Editing a nanobody against YfcL

The starting design is a nanobody of 119 residues, modelled against the YfcL protein from Alteromonadaceae. All three of its binding loops, CDR1, CDR2 and CDR3, rest on a largely helical surface. The structures and binding effects described here are all computed, and none has been measured.

Target sequence: MCESVNSDVAKQKFDDFVDATQAYLDGVVVYGNDQELFIASYLTGHFSLVGSNALGLDDYSLAALNRYMLESLEKAYANNEVQGQDQVQVSALWQRLFVEADVLA

Starting nanobody: QVQLVESGGGLVQAGGSLRLSCGASGTIHHIFSMGWYRQASGKQRELVASIFPGGVTRYADSVKGRFTISRDNAKNTVYLQMNSLKPEDTAVYYCKALVIGALDEDDYWGQGTQVTVSS

Predicted complex (target, then binder):
Amino acid sequence: MCESVNSDVAKQKFDDFVDATQAYLDGVVVYGNDQELFIASYLTGHFSLVGSNALGLDDYSLAALNRYMLESLEKAYANNEVQGQDQVQVSALWQRLFVEADVLA
Amino acid sequence: QVQLVESGGGLVQAGGSLRLSCGASGTIHHIFSMGWYRQASGKQRELVASIFPGGVTRYADSVKGRFTISRDNAKNTVYLQMNSLKPEDTAVYYCKALVIGALDEDDYWGQGTQVTVSS
């Protein structure tokens, strides 16, 4: 069934991106300096929450993943959980990682 | 800065095998992915295989089932095992590393190694 096969492929690509991103962020914890560790750890918290909620998504769309991540970060920024320069670095790291989603798709 | 050195290319008969190696040095802990590209004479460079954090891999359709990319983290080396080689696999093979967080460069390339498959 074409829709079932396409759904399995989309889920595998989604899972591959999540796995690669999580593995990369875990590596930053081991090898990064204090600032890199903080930024990566902060992003990991949001990414893990989004990943935990992926089962509730209507589809395994990387575009939806990005939208949810941006919403999660924007709410945290509005609550002043991190300062302005740290906000820029968190958002830049996410954008760089999300660009790789197209490569994995 | 990351430096990449390829080795293992050469001349081989169709149906044969080769293993390419790509050693990485420098600021290697920020490497996100590594991969192999190839460029046949007169053609555009094309992706052959990539390996991502956690061991996620991708292959061009033309090499699936014949080529295997792998990584030895202790040696900071990525390998391309090429089996069942065909004349159309003849090309210069380039190693690429994608670094996230690098100052001015996101991609690093090796100088290439020639693979020639004779019929």
């Amino acid at each position: 069934m074409c829709e079932s096969v396409n759904s399995d492929v989309a889920k595998q690509k989604f899972d591959d991106f999540v796995d690669a991103t999580q593995a990369y962020l875990d590596g930053v914890v081991v090898y990064g300096n204090d600032q890199e560790l903080f930024i990566a750890s902060y992003l990991t918290g949001h990414f893990s929450l989004v990943g935990s909620n992926a089962l509730g998504l209507d589809d395994y769309s990387l575009a939806a993943l990005n939208r949810y991540m941006l919403e999660s970060l924007e709410k945290a920024y509005a609550n002043n959980e991190v300062q302005g320069q740290d906000q820029v670095q968190v958002s830049a790291l996410w954008q760089r990682l999300f660009v790789e989603a197209d490569v994995l798709a | 800065q990351v430096q990449l050195v390829e080795s293992g290319g050469g001349l081989v008969q169709a149906g044969g095998s080769l293993r390419l190696s790509c050693g990485a040095s420098g600021t290697i802990h920020h490497i996100f992915s590594m991969g192999w590209y190839r460029q046949a004479s007169g053609k555009q460079r094309e992706l052959v295989a990539s390996i991502f954090p956690g061991g996620v891999t991708r292959y061009a359709d033309s090499v699936k089932g014949r080529f295997t990319i792998s990584r030895d983290n202790a040696k900071n080396t990525v390998y391309l095992q090429m089996n069942s080689l065909k004349p159309e696999d003849t090309a210069v093979y380039y190693c690429k590393a994608l670094v996230i967080g690098a100052l001015d460069e996101d991609d690093y390339w090796g100088q290439g190694t020639q693979v020639t498959v004779s019929s």

Residues are numbered sequentially along each chain, without an antibody numbering scheme. The binder's Phe32 and Ile100 lie against the target's Tyr24 and Leu97, while CDR2 reaches target Asp16, Val103 and Leu104. Each step edits the reference, meaning the best design so far, and is compared with it.

The first step combines Phe32→Tyr and Phe52→Leu. Phe32 packs against target Tyr24, Leu97 and Glu100, and Phe52 against target Val103 and Leu104. With these edits, predicted binding comes out far weaker than for the reference. No reliable bound structure emerges. A buried hydroxyl or the loss of a flat ring could be responsible, but the pair cannot be separated.

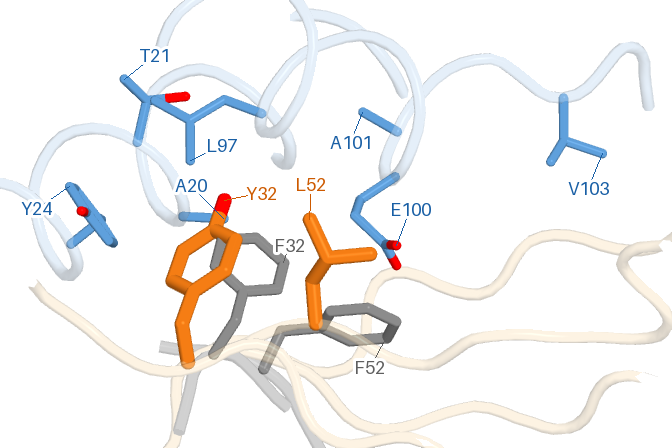
Phe32→Tyr and Phe52→Leu near target Tyr24, Leu97, Glu100 and Val103, with old side chains gray, new ones orange and target residues blue. Only one of the repeated predictions is pictured each time, with dashes for its possible hydrogen bonds; the description keeps to bonds found in a majority of the models.

Ile100→Val shortens a CDR3 side chain that lies on target Tyr24, Arg96 and Leu97. After this edit, the predicted affinity is lower. Valine keeps those neighbours and adds a backbone hydrogen bond to Tyr24, while binder Asp107 gains a salt bridge to Arg96. Even so, the smaller side chain probably fills the site less well.

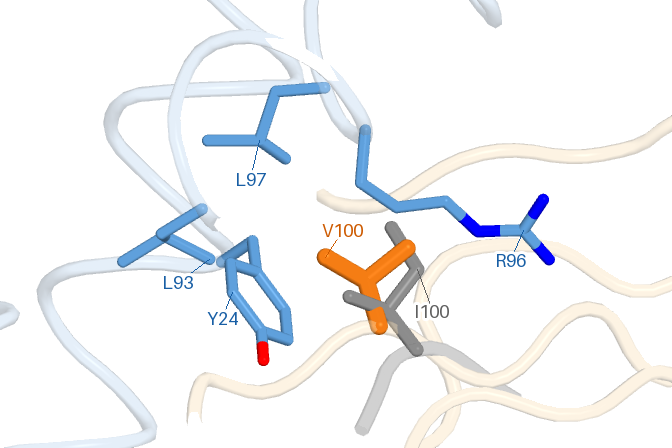
Ile100→Val with target Tyr24, Leu93, Arg96 and Leu97.

Phe52→Glu replaces the CDR2 ring that covers target Val103 and Leu104. When it is introduced, modelled binding declines sharply. The binder finds no dependable placement, plausibly because a carboxylate is costly to bury against hydrocarbon side chains.

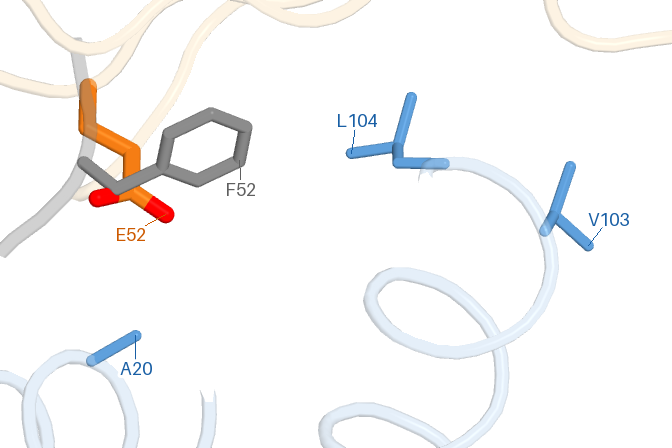
Phe52→Glu with target Ala20, Val103 and Leu104.

Ser33→Gly alters a CDR1 residue with no lasting target contact. Here the binder is predicted to end up binding worse. Glycine makes no steady contact either, so the interface offers little explanation, though extra flexibility beside binder Phe32 may be a cost.

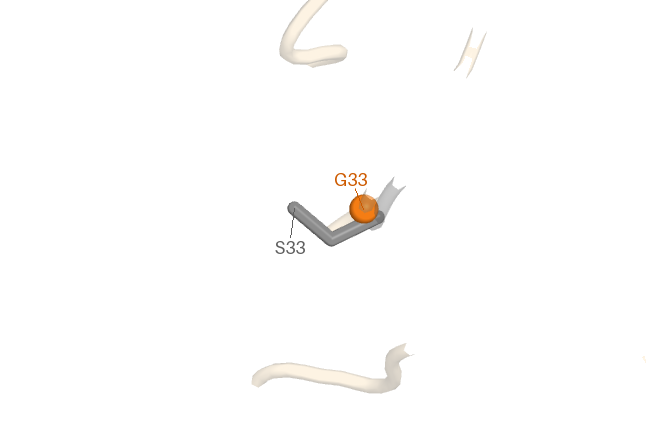
Ser33→Gly, with no target residue close enough to be drawn.

Ile31→Glu comes with Asp106→Gln. Ile31 grazes target Tyr24, and Asp106 has no regular partner. The computed verdict is that binding is much worsened. The complex cannot be modelled with confidence. Added charge near an aromatic surface is one possible cause, but either edit could also disturb its own loop.

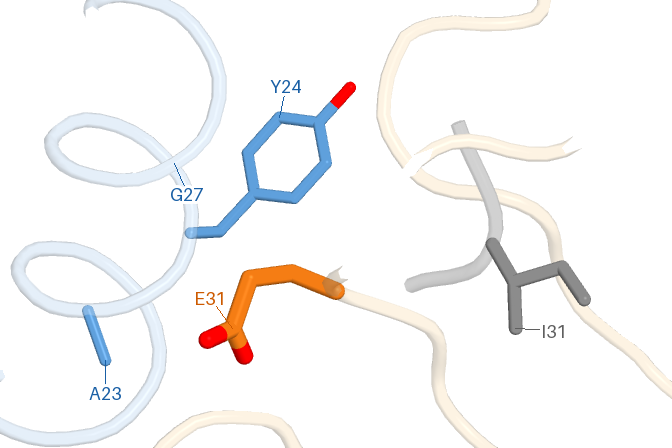
Ile31→Glu near target Ala23, Tyr24 and Gly27, with the variant laid onto the earlier design's pose.

Ile100→Leu changes the branching of the side chain on target Tyr24, Arg96 and Leu97. This variant's affinity is estimated to be lower than that of the reference. Leucine touches the same residues and forms the backbone hydrogen bond to Tyr24. Together with valine, it suggests that the site favors isoleucine's particular size and shape.

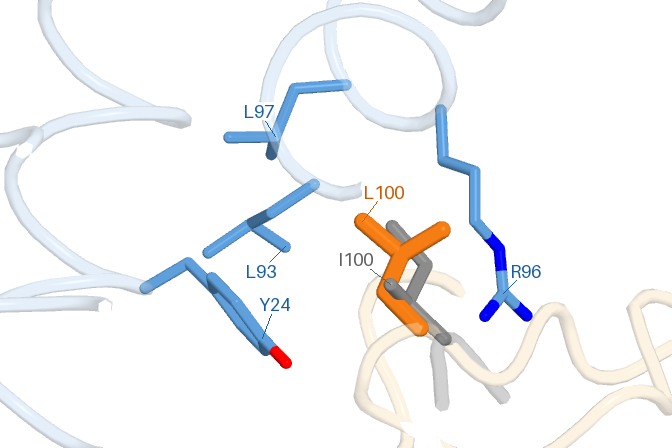
Ile100→Leu with target Tyr24, Leu93, Arg96 and Leu97.

Leu98→Asn is paired with Asp104→Ser in CDR3. Leu98 leans on target Glu100, while Asp104 has no stable contact. With both edits, predicted binding comes out stronger, and this design becomes the reference. Asn98 only brushes Glu100, and Ser104 brushes target Arg96. Binder Ala102 now packs on target Glu36, although binder Glu105 comes near the like-charged Glu100. Shedding a negative charge may suit this acidic target, or the loop may settle better, but neither edit can be credited alone.

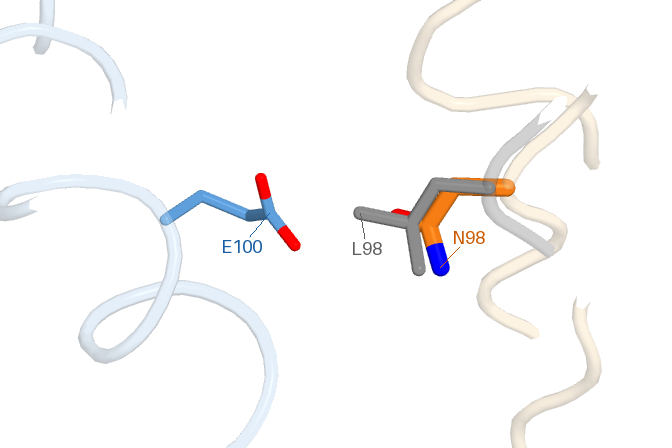
Leu98→Asn beside target Glu100.

The next step joins Ile100→Ser and Gly101→Ser. Ile100 now packs on target Tyr24, Leu97 and Glu100, with a backbone hydrogen bond to Tyr24, and the backbone of Gly101 bonds to target Arg96. After these edits, the expected affinity is much lower. No convincing complex forms in the model. Losing isoleucine's hydrophobic bulk is a likely cause, though the second serine may contribute.

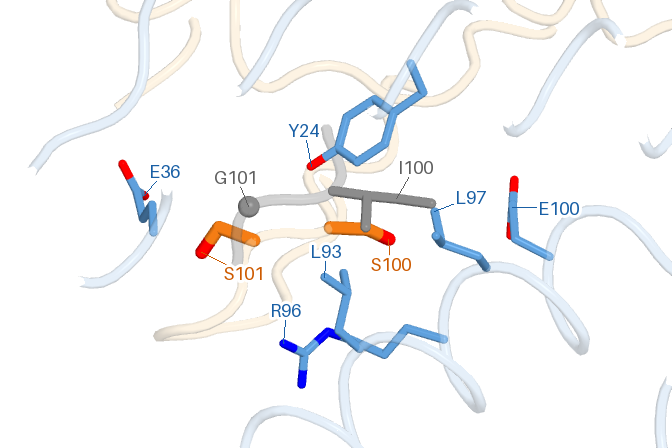
Ile100→Ser and Gly101→Ser with target Tyr24, Arg96, Leu97 and Glu100.

Ala102→Leu enlarges a residue that touches target Glu36 and Ile39 and bonds to target Arg96 through its backbone. When it is introduced, modelled binding improves, and the edit is carried forward. Leucine keeps these contacts and also reaches target Gln35, probably filling space that alanine leaves empty. Binder Leu103 trades packing on target Gln89 for a backbone hydrogen bond to Arg96.

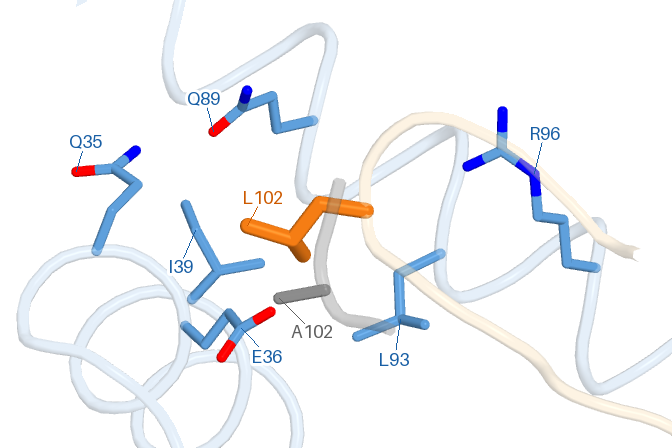
Ala102→Leu with target Gln35, Glu36, Ile39 and Arg96.

Arg58→His changes a CDR2 residue that forms a salt bridge with target Asp16 and a hydrogen bond to the backbone of target Leu104, packing on both. The binder ends up binding worse in the prediction. Histidine only skims target Val103 and Leu104. Shorter and mostly uncharged, it apparently cannot replace either polar link.

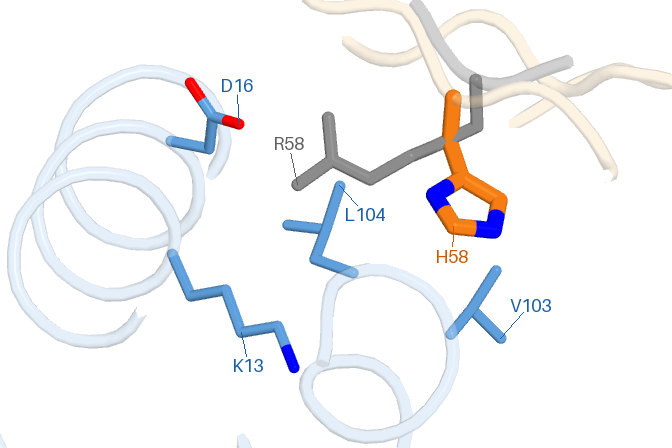
Arg58→His with target Asp16, Val103 and Leu104.

Val56→Leu is tried with Gly101→Thr. Val56 rests on target Asp16, and Gly101 has its backbone bond to target Arg96. The computed verdict is that binding is worsened. Both new residues keep those contacts, and binder Ser33 gains a hydrogen bond to target Glu100. However, binder Phe52, Pro53 and Arg58 lose packing on target Val103, Ala20 and Asp16, respectively. The larger leucine may displace CDR2, but its effect is not isolated.

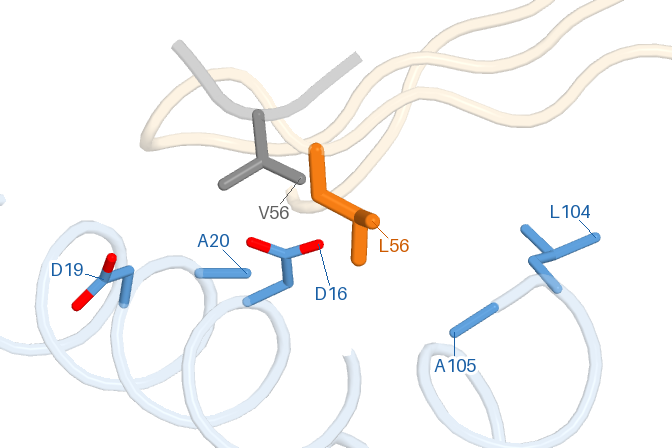
Val56→Leu with target Asp16, Asp19, Ala20 and Leu104.

Pro53→Gly removes a CDR2 ring that packs on target Ala20, Ala23 and Tyr24. This variant's affinity is estimated to be higher, making it the new reference. Glycine has only faint contact with target Asp19, Ala20 and Ala23, so direct packing does not explain the gain. Freeing the backbone from proline's constraint may let the loop sit more comfortably.

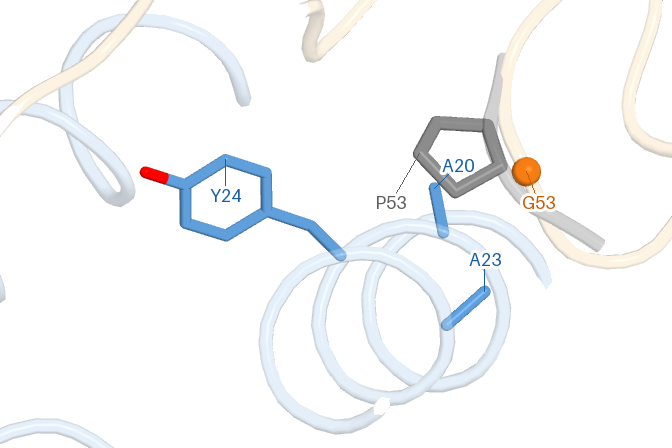
Pro53→Gly with target Ala20, Ala23 and Tyr24.

Gly53→Ser adds a small polar side chain at that lightly touching position. With this edit, predicted binding comes out about equal to the reference, which keeps glycine. Serine packs on target Ala23 and Tyr24 and hydrogen bonds to the Tyr24 backbone. These contacts bring no clear benefit, consistent with the removal of proline being what matters.

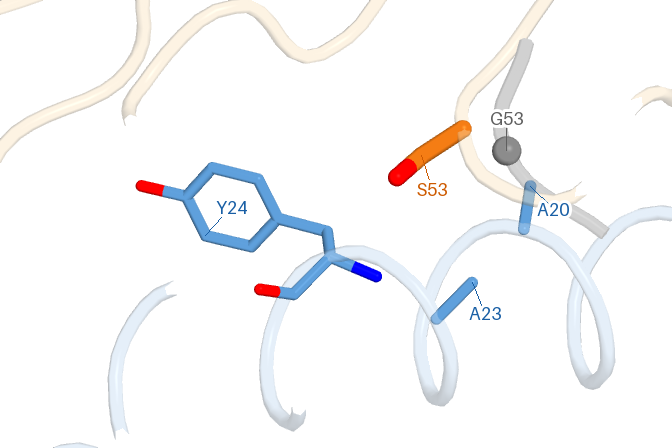
Gly53→Ser with target Ala20, Ala23 and Tyr24.

Leu103→Asp accompanies Glu105→Arg. The backbone of Leu103 bonds to target Arg96, and Glu105 sits near target Glu100. After these edits, the predicted affinity is about the same, and the reference stays. Asp103 keeps the backbone bond and adds a hydrogen bond to target Gln89, while Arg105 packs on Arg96 and forms a salt bridge with Glu100. Exposed polar pairs compete with water and may gain little, or the edits may offset each other.

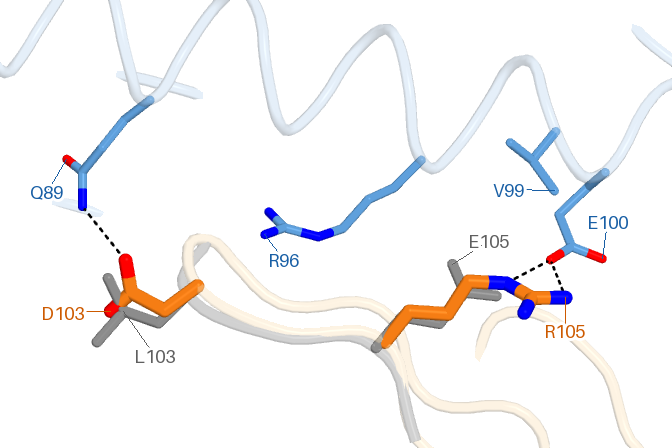
Leu103→Asp and Glu105→Arg with target Gln89, Arg96, Val99 and Glu100.

Phe52→Tyr is combined with Ile100→Ala. Phe52 covers target Ala20, Val103 and Leu104, while Ile100 packs on target Tyr24, Arg96 and Leu97. When the pair is introduced, modelled binding declines steeply. No trustworthy arrangement results. A hydroxyl in one hydrophobic patch and a cavity in the other could each be to blame.

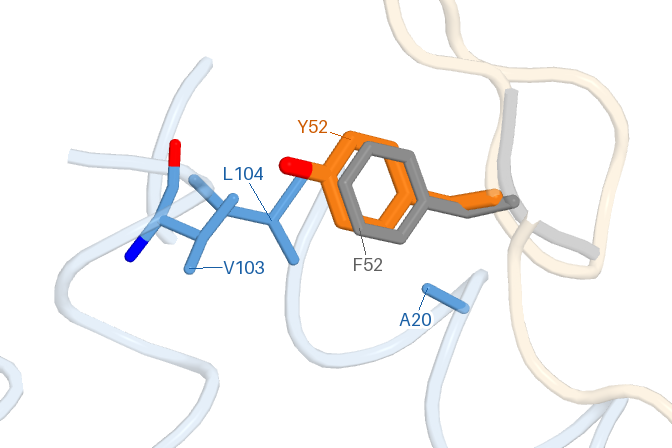
Phe52→Tyr near target Ala20, Val103 and Leu104, with the variant laid onto the earlier design's pose.

Leu102→Asn puts an amide in place of the side chain lying among target Gln35, Glu36, Ile39 and Gln89. The binder is predicted to end up binding far worse, and its position on the target becomes uncertain. Asparagine is near leucine in size, so this site probably needs nonpolar character as well as bulk.

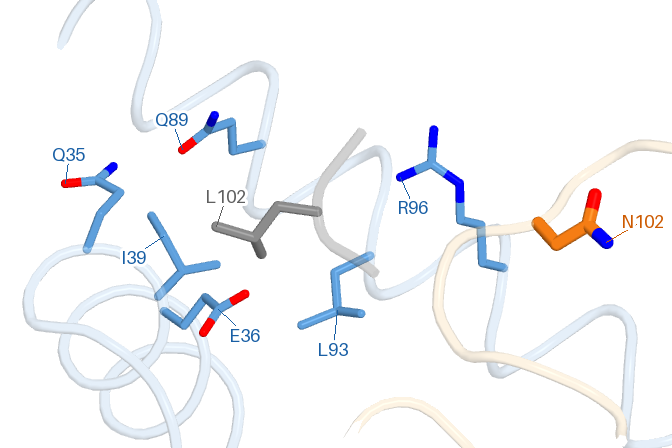
Leu102→Asn near target Gln35, Glu36, Ile39 and Gln89, with the variant laid onto the earlier design's pose.

His29→Phe exchanges the CDR1 ring that rests on target Tyr31. The computed verdict is that binding is greatly worsened. There is no reliable structure to inspect, and the old contact does not explain so large an effect. Histidine's smaller size or its ability to hydrogen bond may matter.

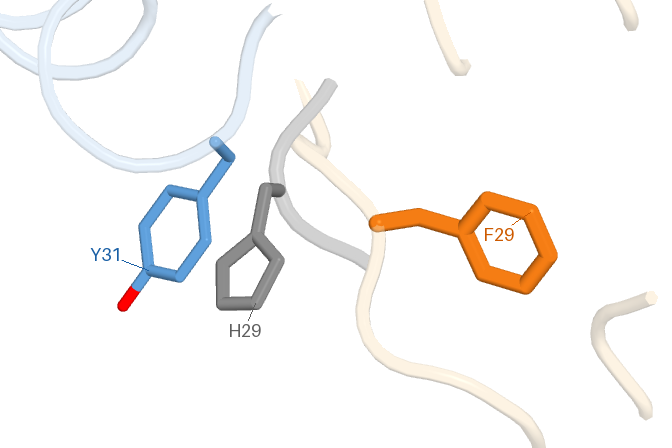
His29→Phe beside target Tyr31.

His30→Asn is paired with Gly101→Thr. His30 packs on and hydrogen bonds to target Glu36, and Gly101 bonds to target Arg96 through its backbone. This variant's affinity is estimated to be higher, and it becomes the reference. Both hydrogen bonds persist, while binder His29 gains packing on target Gly32 and its own hydrogen bond to Glu36. The smaller asparagine may let CDR1 settle closer. Threonine has appeared in both a losing and a winning pair, so its contribution is unresolved.

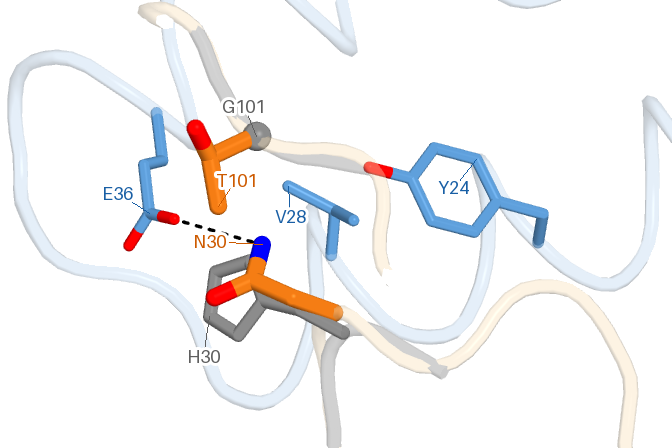
His30→Asn and Gly101→Thr with target Tyr24, Val28 and Glu36.

The best design overall carries His30→Asn, Pro53→Gly, Leu98→Asn, Gly101→Thr, Ala102→Leu and Asp104→Ser. It is predicted to bind far better than the starting design, with a confidently modelled interface.

Final nanobody: QVQLVESGGGLVQAGGSLRLSCGASGTIHNIFSMGWYRQASGKQRELVASIFGGGVTRYADSVKGRFTISRDNAKNTVYLQMNSLKPEDTAVYYCKANVITLLSEDDYWGQGTQVTVSS

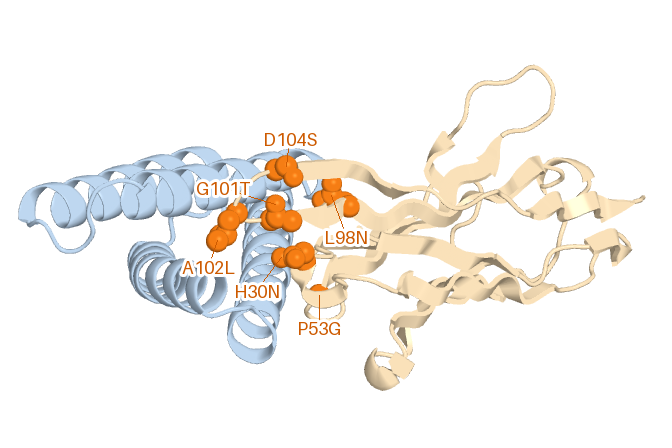
The whole final complex, with the target pale blue, the binder pale orange and side chains that differ from the start as orange spheres.

Against this target, the predictions favor well-fitted hydrophobic side chains: binder Ile100 on target Tyr24 and Leu97, Phe52 on target Val103 and Leu104, and Leu102 beside target Ile39. Binder Phe32 also packs in the first patch, though it is never edited alone. Around these, they favor Arg58 reaching target Asp16, His29 and Asn30 bonding to target Glu36, and a CDR3 backbone that engages target Arg96. Binder position 53 does well with glycine or serine.

The predictions argue against polar or charged replacements at the hydrophobic positions, and even against close relatives of Ile100. They also disfavor histidine at binder position 58, phenylalanine at 29 and glycine at 33. Extra hydrogen bonds or salt bridges alone are no assurance of stronger predicted binding.